Nanobody variants against a phage protein

The starting design is a nanobody (VHH) that sits with all three CDR loops against a largely helical face of its target, a phage protein.

Target sequence: MRNAKEELLLALKNTNSEVKCIKIEFGYYGDKKVWVLPLGYTEEDIGDFLNNLDFEYDSGYGGQLLYGNVWFADGTWLERGEYDGAEWWEYKATPAIPEECRTINGEVDNTLRLN

Starting design: QVQLVESGGGLVQPGGSLRLSCAASGFSVSTNLAYEMGWFRQAPGQGLEAVAAIDGIFGDTYYADSVKGRFTISRDNSKNTLYLQMNSLRAEDTAVYYCAARDYLKRRGNGGFNYWGQGTLVTVSS

Structure prediction before any mutation:
């Protein structure tokens, strides 16, 4: 059993960018609850959002129950991972384009711009 | 809005004890797990030094080497209050002590603390 609020806060503790917004869905197909921390959220919005997540759920057995994303100001995000009935938060960033993807006929094409 | 107010400072002899308190208000205290809190100090003519910190999720604590074994940080979530128990005080502990807090959602880019109190003076002298 895992508390959904504590799980999210632990994942956030290990990140370095401000949260822009969050959307979370919980439950079984056809009977899901949805909570949102909107863009421009206030301290009161944070409190209400986190209070809604203060519940226990089975994160290691059965089908996935918790869905959603956390968007960060730096363009990275969290999303839900799932494997064999277990579920968790995963940190994601857009991978850098490797140098091998810029070659033309075996030479680096410096006309491509990476930003 | 979040406010932090320190109390409990004063004059004490070397080897003595003091207990600092920090009353927190203005944030959703029922969700205080989202806040890491800590104590910082500034001695005359010196920069700011982290003394101790405690998180809200599992209550993990951190101490500066100079205070380990002598100082204890704790928090009482029902009273929204952070404490620093200071035992075996030394002259080098003389400083203004600041309570600080940050939340995990609105952190600054370098991980700095967002909210600060005005400070309370601790003087350790014979």
């Amino acid at each position: 059993m895992r508390n959904a609020k504590e799980e999210l806060l632990l994942a956030l503790k290990n990140t370095n960018s401000e949260v822009k917004c969050i959307k979370i869905e919980f439950g079984y197909y056809g009977d899901k609850k949805v909570w949102v921390l909107p863009l421009g959220y206030t301290e009161e919005d944070i409190g209400d959002f986190l209070n809604n997540l203060d519940f226990e759920y089975d994160s290691g057995y059965g089908g996935q129950l918790l869905y959603g994303n956390v968007w960060f100001a730096d363009g990275t995000w969290l999303e839900r991972g799932e494997y064999d009935g277990a579920e968790w938060w995963e940190y994601k960033a857009t991978p850098a384009i490797p140098e091998e993807c810029r070659t033309i006929n075996g030479e680096v094409d410096n006309t491509l711009r990476l930003n | 809005q979040v406010q932090l107010v320190e109390s409990g400072g004063g004059l004490v002899q070397p080897g003595g004890s003091l207990r600092l308190s920090c009353a927190a208000s203005g944030f959703s205290v029922s969700t205080n797990l989202a806040y890491e809190m800590g104590w910082f100090r500034q001695a005359p003519g010196q920069g700011l030094e982290a003394v101790a910190a405690i998180d809200g999720i599992f209550g993990d604590t951190y101490y500066a080497d100079s205070v380990k074994g002598r100082f204890t940080i704790s928090r009482d979530n029902s009273k929204n209050t952070l404490y620093l128990q200071m035992n075996s005080l030394r002259a080098e502990d003389t400083a203004v002590y600041y309570c600080a807090a940050r939340d995990y959602l609105k952190r600054r880019g370098n991980g700095g603390f967002n909210y600060w109190g005005q400070g309370t003076l601790v003087t350790v002298s014979s």

All structures and outcomes here come from computation, not from experiment. Numbering is sequential along each chain and follows no antibody scheme.

The binder's CDR1 lies along the target helix that carries Glu43, Gly47 and Leu50. CDR2 meets another helix at target Leu9, Leu10 and Lys13. CDR3 reaches both helices and the neighboring loops, with binder Tyr104 against target Leu9, Leu12 and Lys13, and binder Leu105 among target Leu12, Val19 and Ile46. Every substitution is in the binder, and each mutant is made from the best design so far, called the parent.

1. Ile57Asp replaces a CDR2 side chain that rests on target Leu9 and Leu10. Predicted binding deteriorates sharply versus the parent. The mutant cannot be placed reliably, so its contacts are unknown. The likely cost is that aspartate removes a hydrophobic contact and brings a charge to two leucines that cannot compensate for its lost hydration.

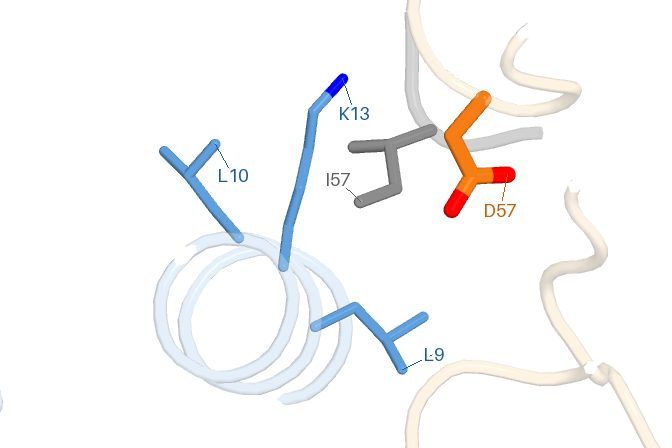
Ile57Asp, with the old side chain in gray, the new one in orange, and target Leu9, Leu10 and Lys13 in blue. Here and below, any dashes link polar atoms that lie close in one sampled model; the text goes by what most predictions agree on, which may be fewer bonds.

2. Ser28Arg + Ala34Tyr enlarges two CDR1 residues: the serine grazes target Gly47, and the alanine sits against target Leu9. The predicted affinity trails that of the parent, and no dependable pose emerges. A tyrosine ring may be too large for the space the alanine occupies, but the arginine could equally be responsible.

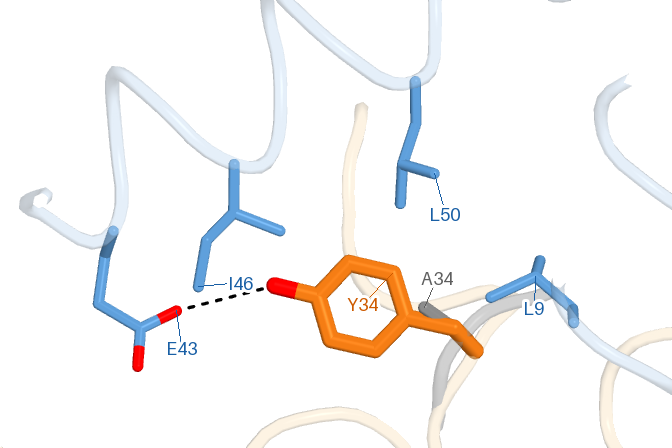
Ala34Tyr beside target Leu9, Glu43, Ile46 and Leu50.

3. Ser28Leu + Lys106Tyr changes the same peripheral serine along with a CDR3 lysine that lies against target Tyr41 and Ile46. Think of the pair as a downgrade to predicted binding. The new contacts are uncertain. Lysine offers a flexible hydrocarbon stem and a positive tip near target Glu18 and Glu43, a combination tyrosine may fail to replace, though neither substitution is tested alone.

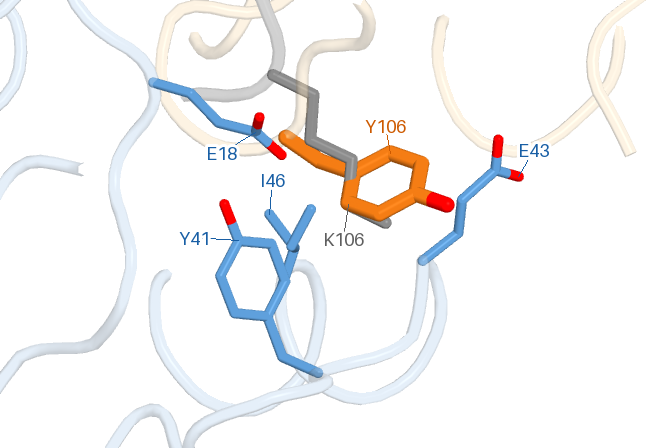
Lys106Tyr with target Glu18, Tyr41, Glu43 and Ile46.

4. Glu36Asp shortens a CDR1 acid that has no consistent contact with the target. Modelled binding holds roughly steady versus the parent, which is retained. The aspartate forms a salt bridge with target Lys13, but binder Asp55 stops packing against that lysine and binder Tyr115 loses its hydrogen bond to target Glu43. The gain and the losses plausibly cancel.

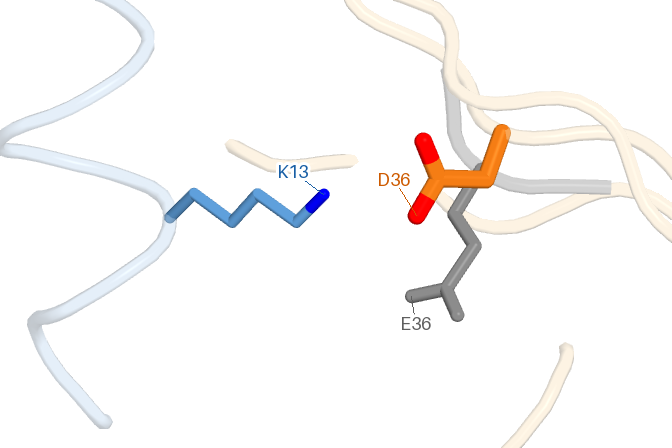
Glu36Asp and target Lys13.

5. Lys106His + Arg107Trp replaces adjacent basic residues in CDR3. The lysine contacts target Tyr41 and Ile46, while the arginine hydrogen-bonds to the backbone of target Lys13 and Thr15. The computed affinity falls below the parent's, with no trustworthy pose to inspect. Losing positive charge against an acidic target could hurt, as could fitting two rings into the loop, and the effects cannot be separated.

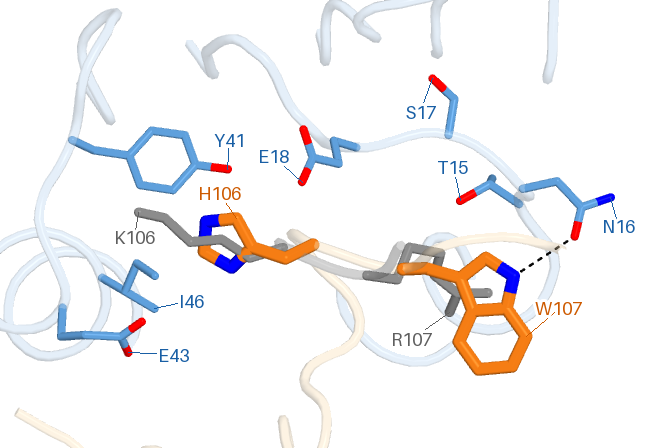
Lys106His + Arg107Trp with target Thr15 through Glu18, Tyr41, Glu43 and Ile46.

6. Lys106Glu reverses the charge of the residue lying on target Tyr41 and Ile46. This is a severe downgrade to expected binding. Although the mutant's placement is unresolved, repulsion from target Glu18 and Glu43 is a reasonable inference. It also fits the smaller losses in the double mutants that put tyrosine or histidine here, which remove the positive charge without reversing it.

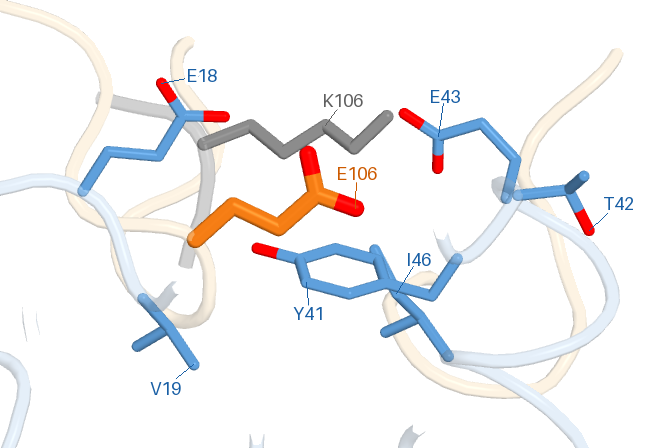
Lys106Glu laid onto the parent's pose, with target residues including Glu18, Tyr41, Glu43 and Ile46.

7. Ser30Tyr puts a ring on a CDR1 position that only brushes target Lys5 and Asn51. Predicted binding stays about level with the parent, and the serine is kept. The tyrosine settles against target Gly47 and Asn51, and binder Arg107 picks up packing with target Lys13. These added contacts bring no clear benefit, perhaps because they bury little hydrophobic surface.

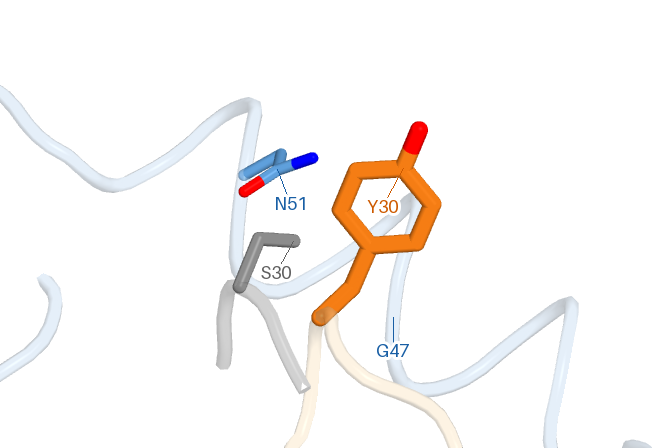
Ser30Tyr beside target Gly47 and Asn51.

8. Tyr115His alters the residue at the end of CDR3 that hydrogen-bonds to target Glu43. The modelled affinity is lower than the parent's, and the mutant has no well-defined pose. Histidine can donate a hydrogen bond, but it is shorter than tyrosine and may not reach the carboxylate or support the loop in the same way.

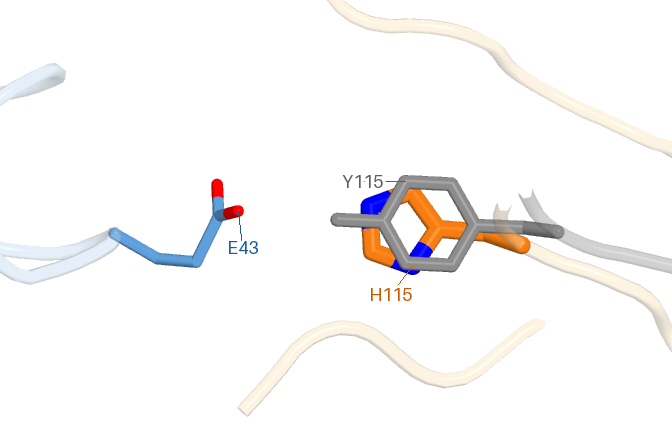
Tyr115His and target Glu43.

9. Ser30Arg + Asp103Lys adds positive charge to two loops. The CDR1 serine lightly touches target Lys5 and Asn51, and the CDR3 aspartate sits near the like charge of target Glu43. Consider the pair a large downgrade to predicted binding. No reliable contacts are available to explain it. Charge alone would favor lysine near a glutamate, so the trouble may be the length of either new side chain, or repulsion within an already basic CDR3.

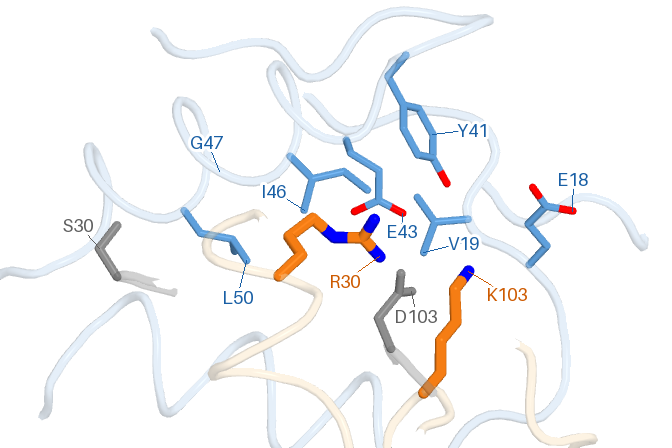
Ser30Arg + Asp103Lys laid onto the parent's pose, with target residues including Glu43, Ile46, Gly47 and Leu50.

10. Asp55Gly removes a CDR2 side chain that both leans on target Lys13 and forms a salt bridge with it. Computed binding deteriorates versus the parent, and the binder's position becomes uncertain. Loss of the charge pair is the simplest reading, although glycine may also loosen the loop.

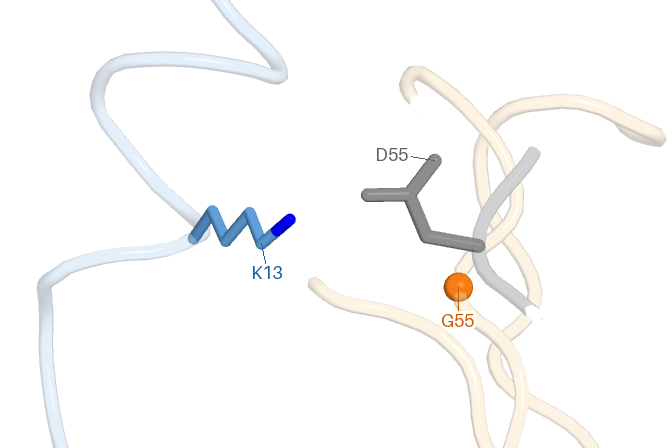
Asp55Gly and target Lys13.

11. Tyr115Thr trades the tyrosine that hydrogen-bonds to target Glu43 for a much shorter hydroxyl-bearing residue. The expected affinity trails that of the parent, again without a dependable structure. Taken with the histidine mutant, this suggests that a polar group is not enough and that tyrosine's reach or bulk matters.

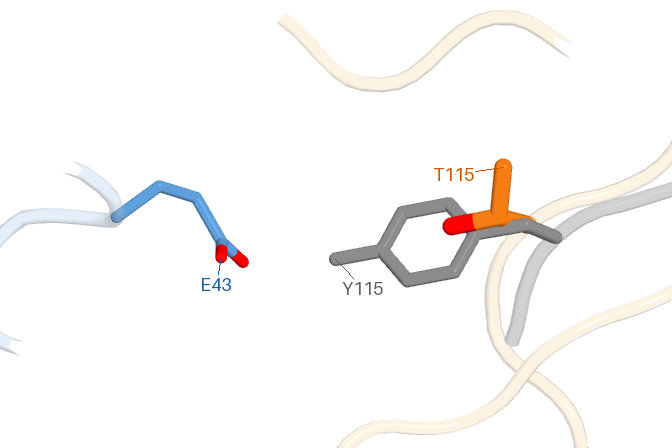
Tyr115Thr and target Glu43.

12. Thr31Leu enlarges a CDR1 residue nestled against target Gly47 and Leu50. It amounts to a downgrade in modelled binding. Where the leucine would lie is unclear. A glycine lets a partner approach the helix backbone closely, so a longer side chain may push the loop away despite being more hydrophobic.

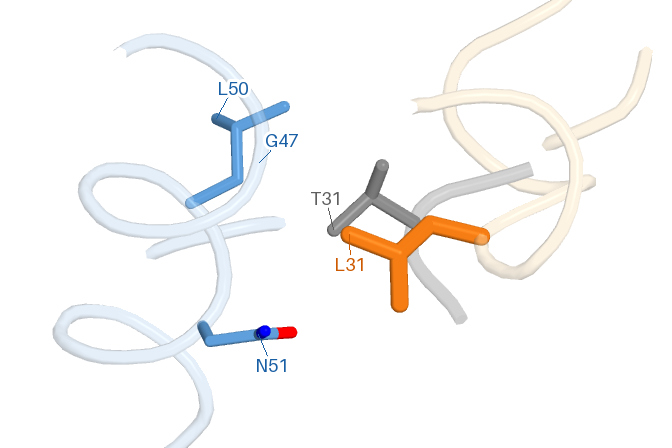
Thr31Leu with target Gly47, Leu50 and Asn51.

13. Asp55Phe + Tyr104Gln replaces the CDR2 aspartate paired with target Lys13 and the CDR3 ring that covers target Leu9, Leu12 and Lys13. Predicted binding deteriorates greatly versus the parent, leaving no credible pose. The pair probably sacrifices both a salt bridge and central hydrophobic packing. The loss exceeds that of Asp55Gly, but the difference could come from the phenylalanine as well as the glutamine.

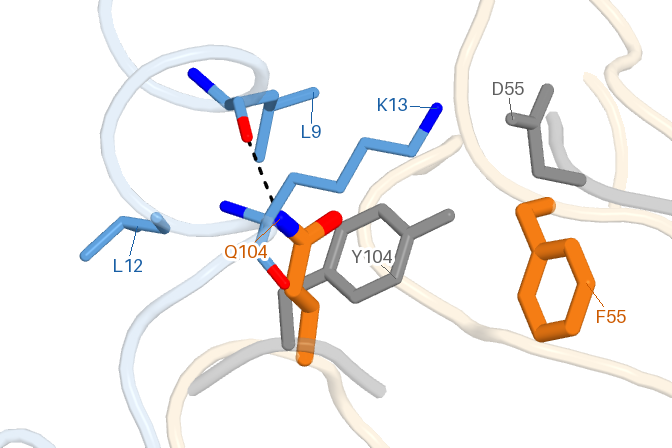
Asp55Phe + Tyr104Gln with target Leu9, Leu12 and Lys13.

14. Leu33Ala + Glu36Asp trims two CDR1 residues: a leucine that skims target Lys5, Glu6 and Leu9, and the glutamate with no steady partner. The predicted affinity exceeds that of the parent, and this mutant becomes the new parent. Binder Asp36 again forms a salt bridge with target Lys13, while the new alanine just grazes target Leu9. Binder Thr31 shifts from target Gly47 and Leu50 to Ile46, binder Ile57 gains contact with target Glu6, and binder Ala34 loses its packing against target Leu9. Since Glu36Asp alone is neutral, the smaller residue at position 33 seems to let CDR1 reseat, either by itself or together with the new salt bridge.

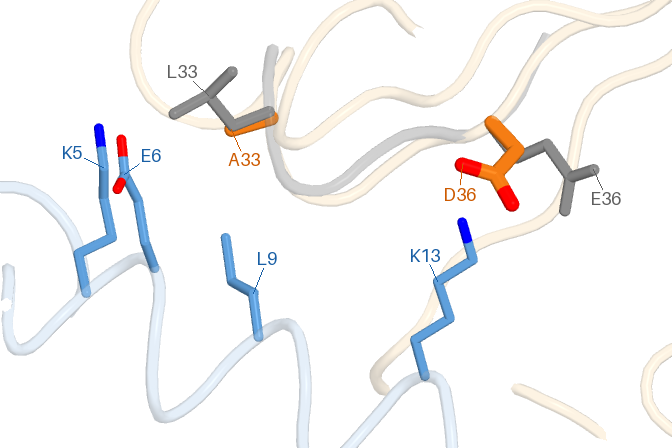
Leu33Ala + Glu36Asp with target Lys5, Glu6, Leu9 and Lys13.

15. Arg107Asn shortens a CDR3 residue that, in the current parent, lies against target Asn16 and hydrogen-bonds to it. Think of it as an upgrade to computed binding, and it is carried forward. The asparagine keeps the packing without the hydrogen bond, and binder Arg102 now bonds to the backbone of target Lys13. A compact residue may fit this target loop better and leave room for the other arginine to approach.

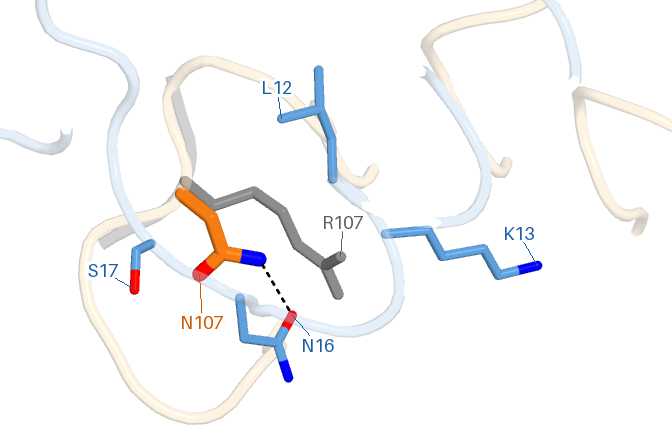
Arg107Asn with target Leu12, Lys13, Asn16 and Ser17.

16. Asp103Asn neutralizes the CDR3 acid that sits close to target Glu43. Predicted binding improves over the parent, and the mutant takes its place. The asparagine hydrogen-bonds to that glutamate. Binder Lys106 gives up a salt bridge it has in the parent with target Glu43, instead pairing with and lying against target Glu18, and binder Asn107 gains a hydrogen bond to the backbone of target Leu12. The likely benefit is that repulsion becomes attraction with almost no change in size, which the lysine in mutant 9 could not offer.

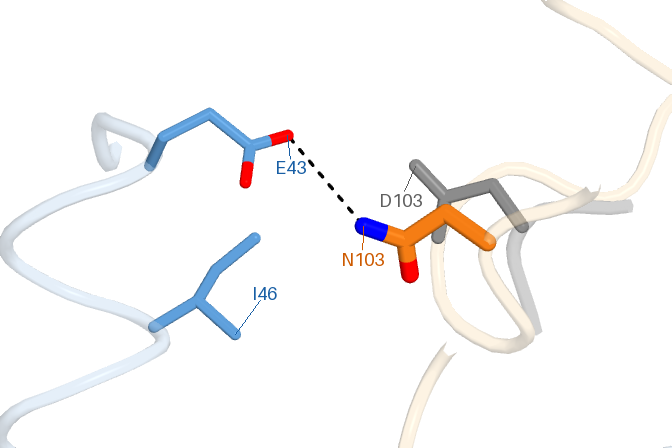
Asp103Asn with target Glu43 and Ile46.

17. Asn107Pro replaces a residue that now rests on target Thr15 and Asn16 and hydrogen-bonds with target Leu12, Thr15 and Glu18, mostly through their backbone. The modelled affinity about equals that of the parent, so asparagine stays. Proline lacks those bonds and lies against target Ser17 and Glu18. Binder Lys106 also leaves target Tyr41, and binder Gly109 loses its backbone bond to target Asn16. Nearby arginines appear to compensate: binder Arg102 packs against target Lys13 and bonds to the backbone of target Thr15, while binder Arg108 bonds to the backbone of target Lys13.

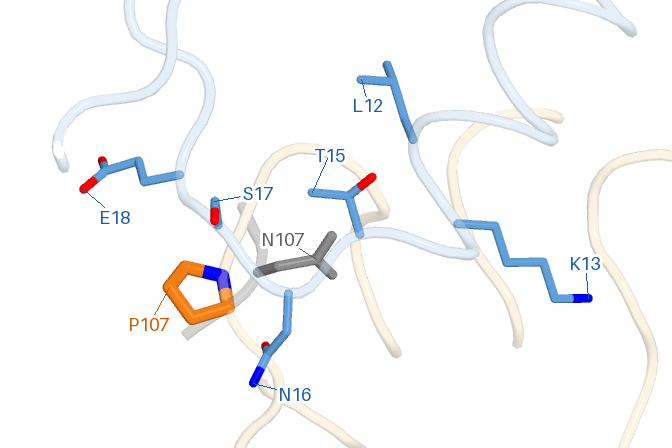
Asn107Pro with target Leu12, Lys13 and Thr15 through Glu18.

The best design overall is mutant 16, which carries Leu33Ala + Glu36Asp + Asp103Asn + Arg107Asn. It is predicted to bind far better than the starting design, and its interface is modelled with confidence.

Final sequence: QVQLVESGGGLVQPGGSLRLSCAASGFSVSTNAAYDMGWFRQAPGQGLEAVAAIDGIFGDTYYADSVKGRFTISRDNSKNTLYLQMNSLRAEDTAVYYCAARNYLKNRGNGGFNYWGQGTLVTVSS

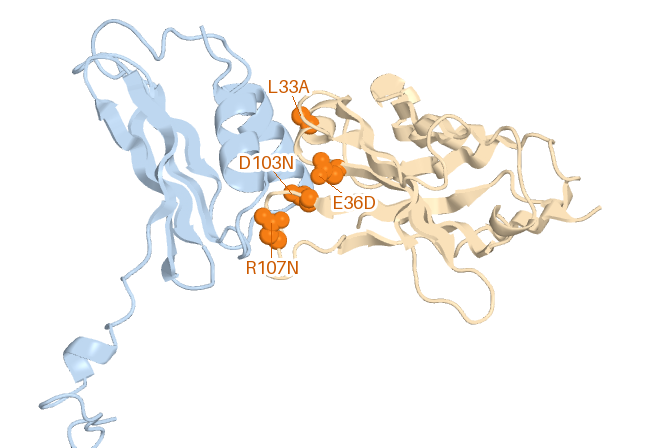
The whole final complex, with the target in pale blue, the binder in pale orange and the side chains that differ from the start as orange spheres.

The predictions favor a hydrophobic center, with binder Ile57, Phe58, Tyr104 and Leu105 covering target Leu9, Leu10, Leu12, Val19 and Ile46. Binder Leu105 also pairs its backbone with that of target Val19. Of these binder positions, only 57 is tested alone, so the case for the others rests mainly on their modelled contacts.

Around that center, the predictions favor charges matched locally. Target Lys13 takes aspartates at binder positions 55 and 36, the latter helping only in a design that also has alanine at 33. Target Glu43 suits neutral hydrogen-bond donors, here binder Tyr35 and Asn103, and target Glu18 and Tyr41 suit a lysine at binder position 106. Compact residues do well where the binder's loops approach the target: threonine at 31, and asparagine or proline at 107. Binder Tyr115 is worth keeping over shorter polar residues, although its hydrogen bond is absent from the final interface.

The clearest things to avoid, by these predictions, are an acid at binder position 57 or 106, loss of the aspartate at 55, and extra bulk in CDR1, which is neutral at best in every mutant that has it.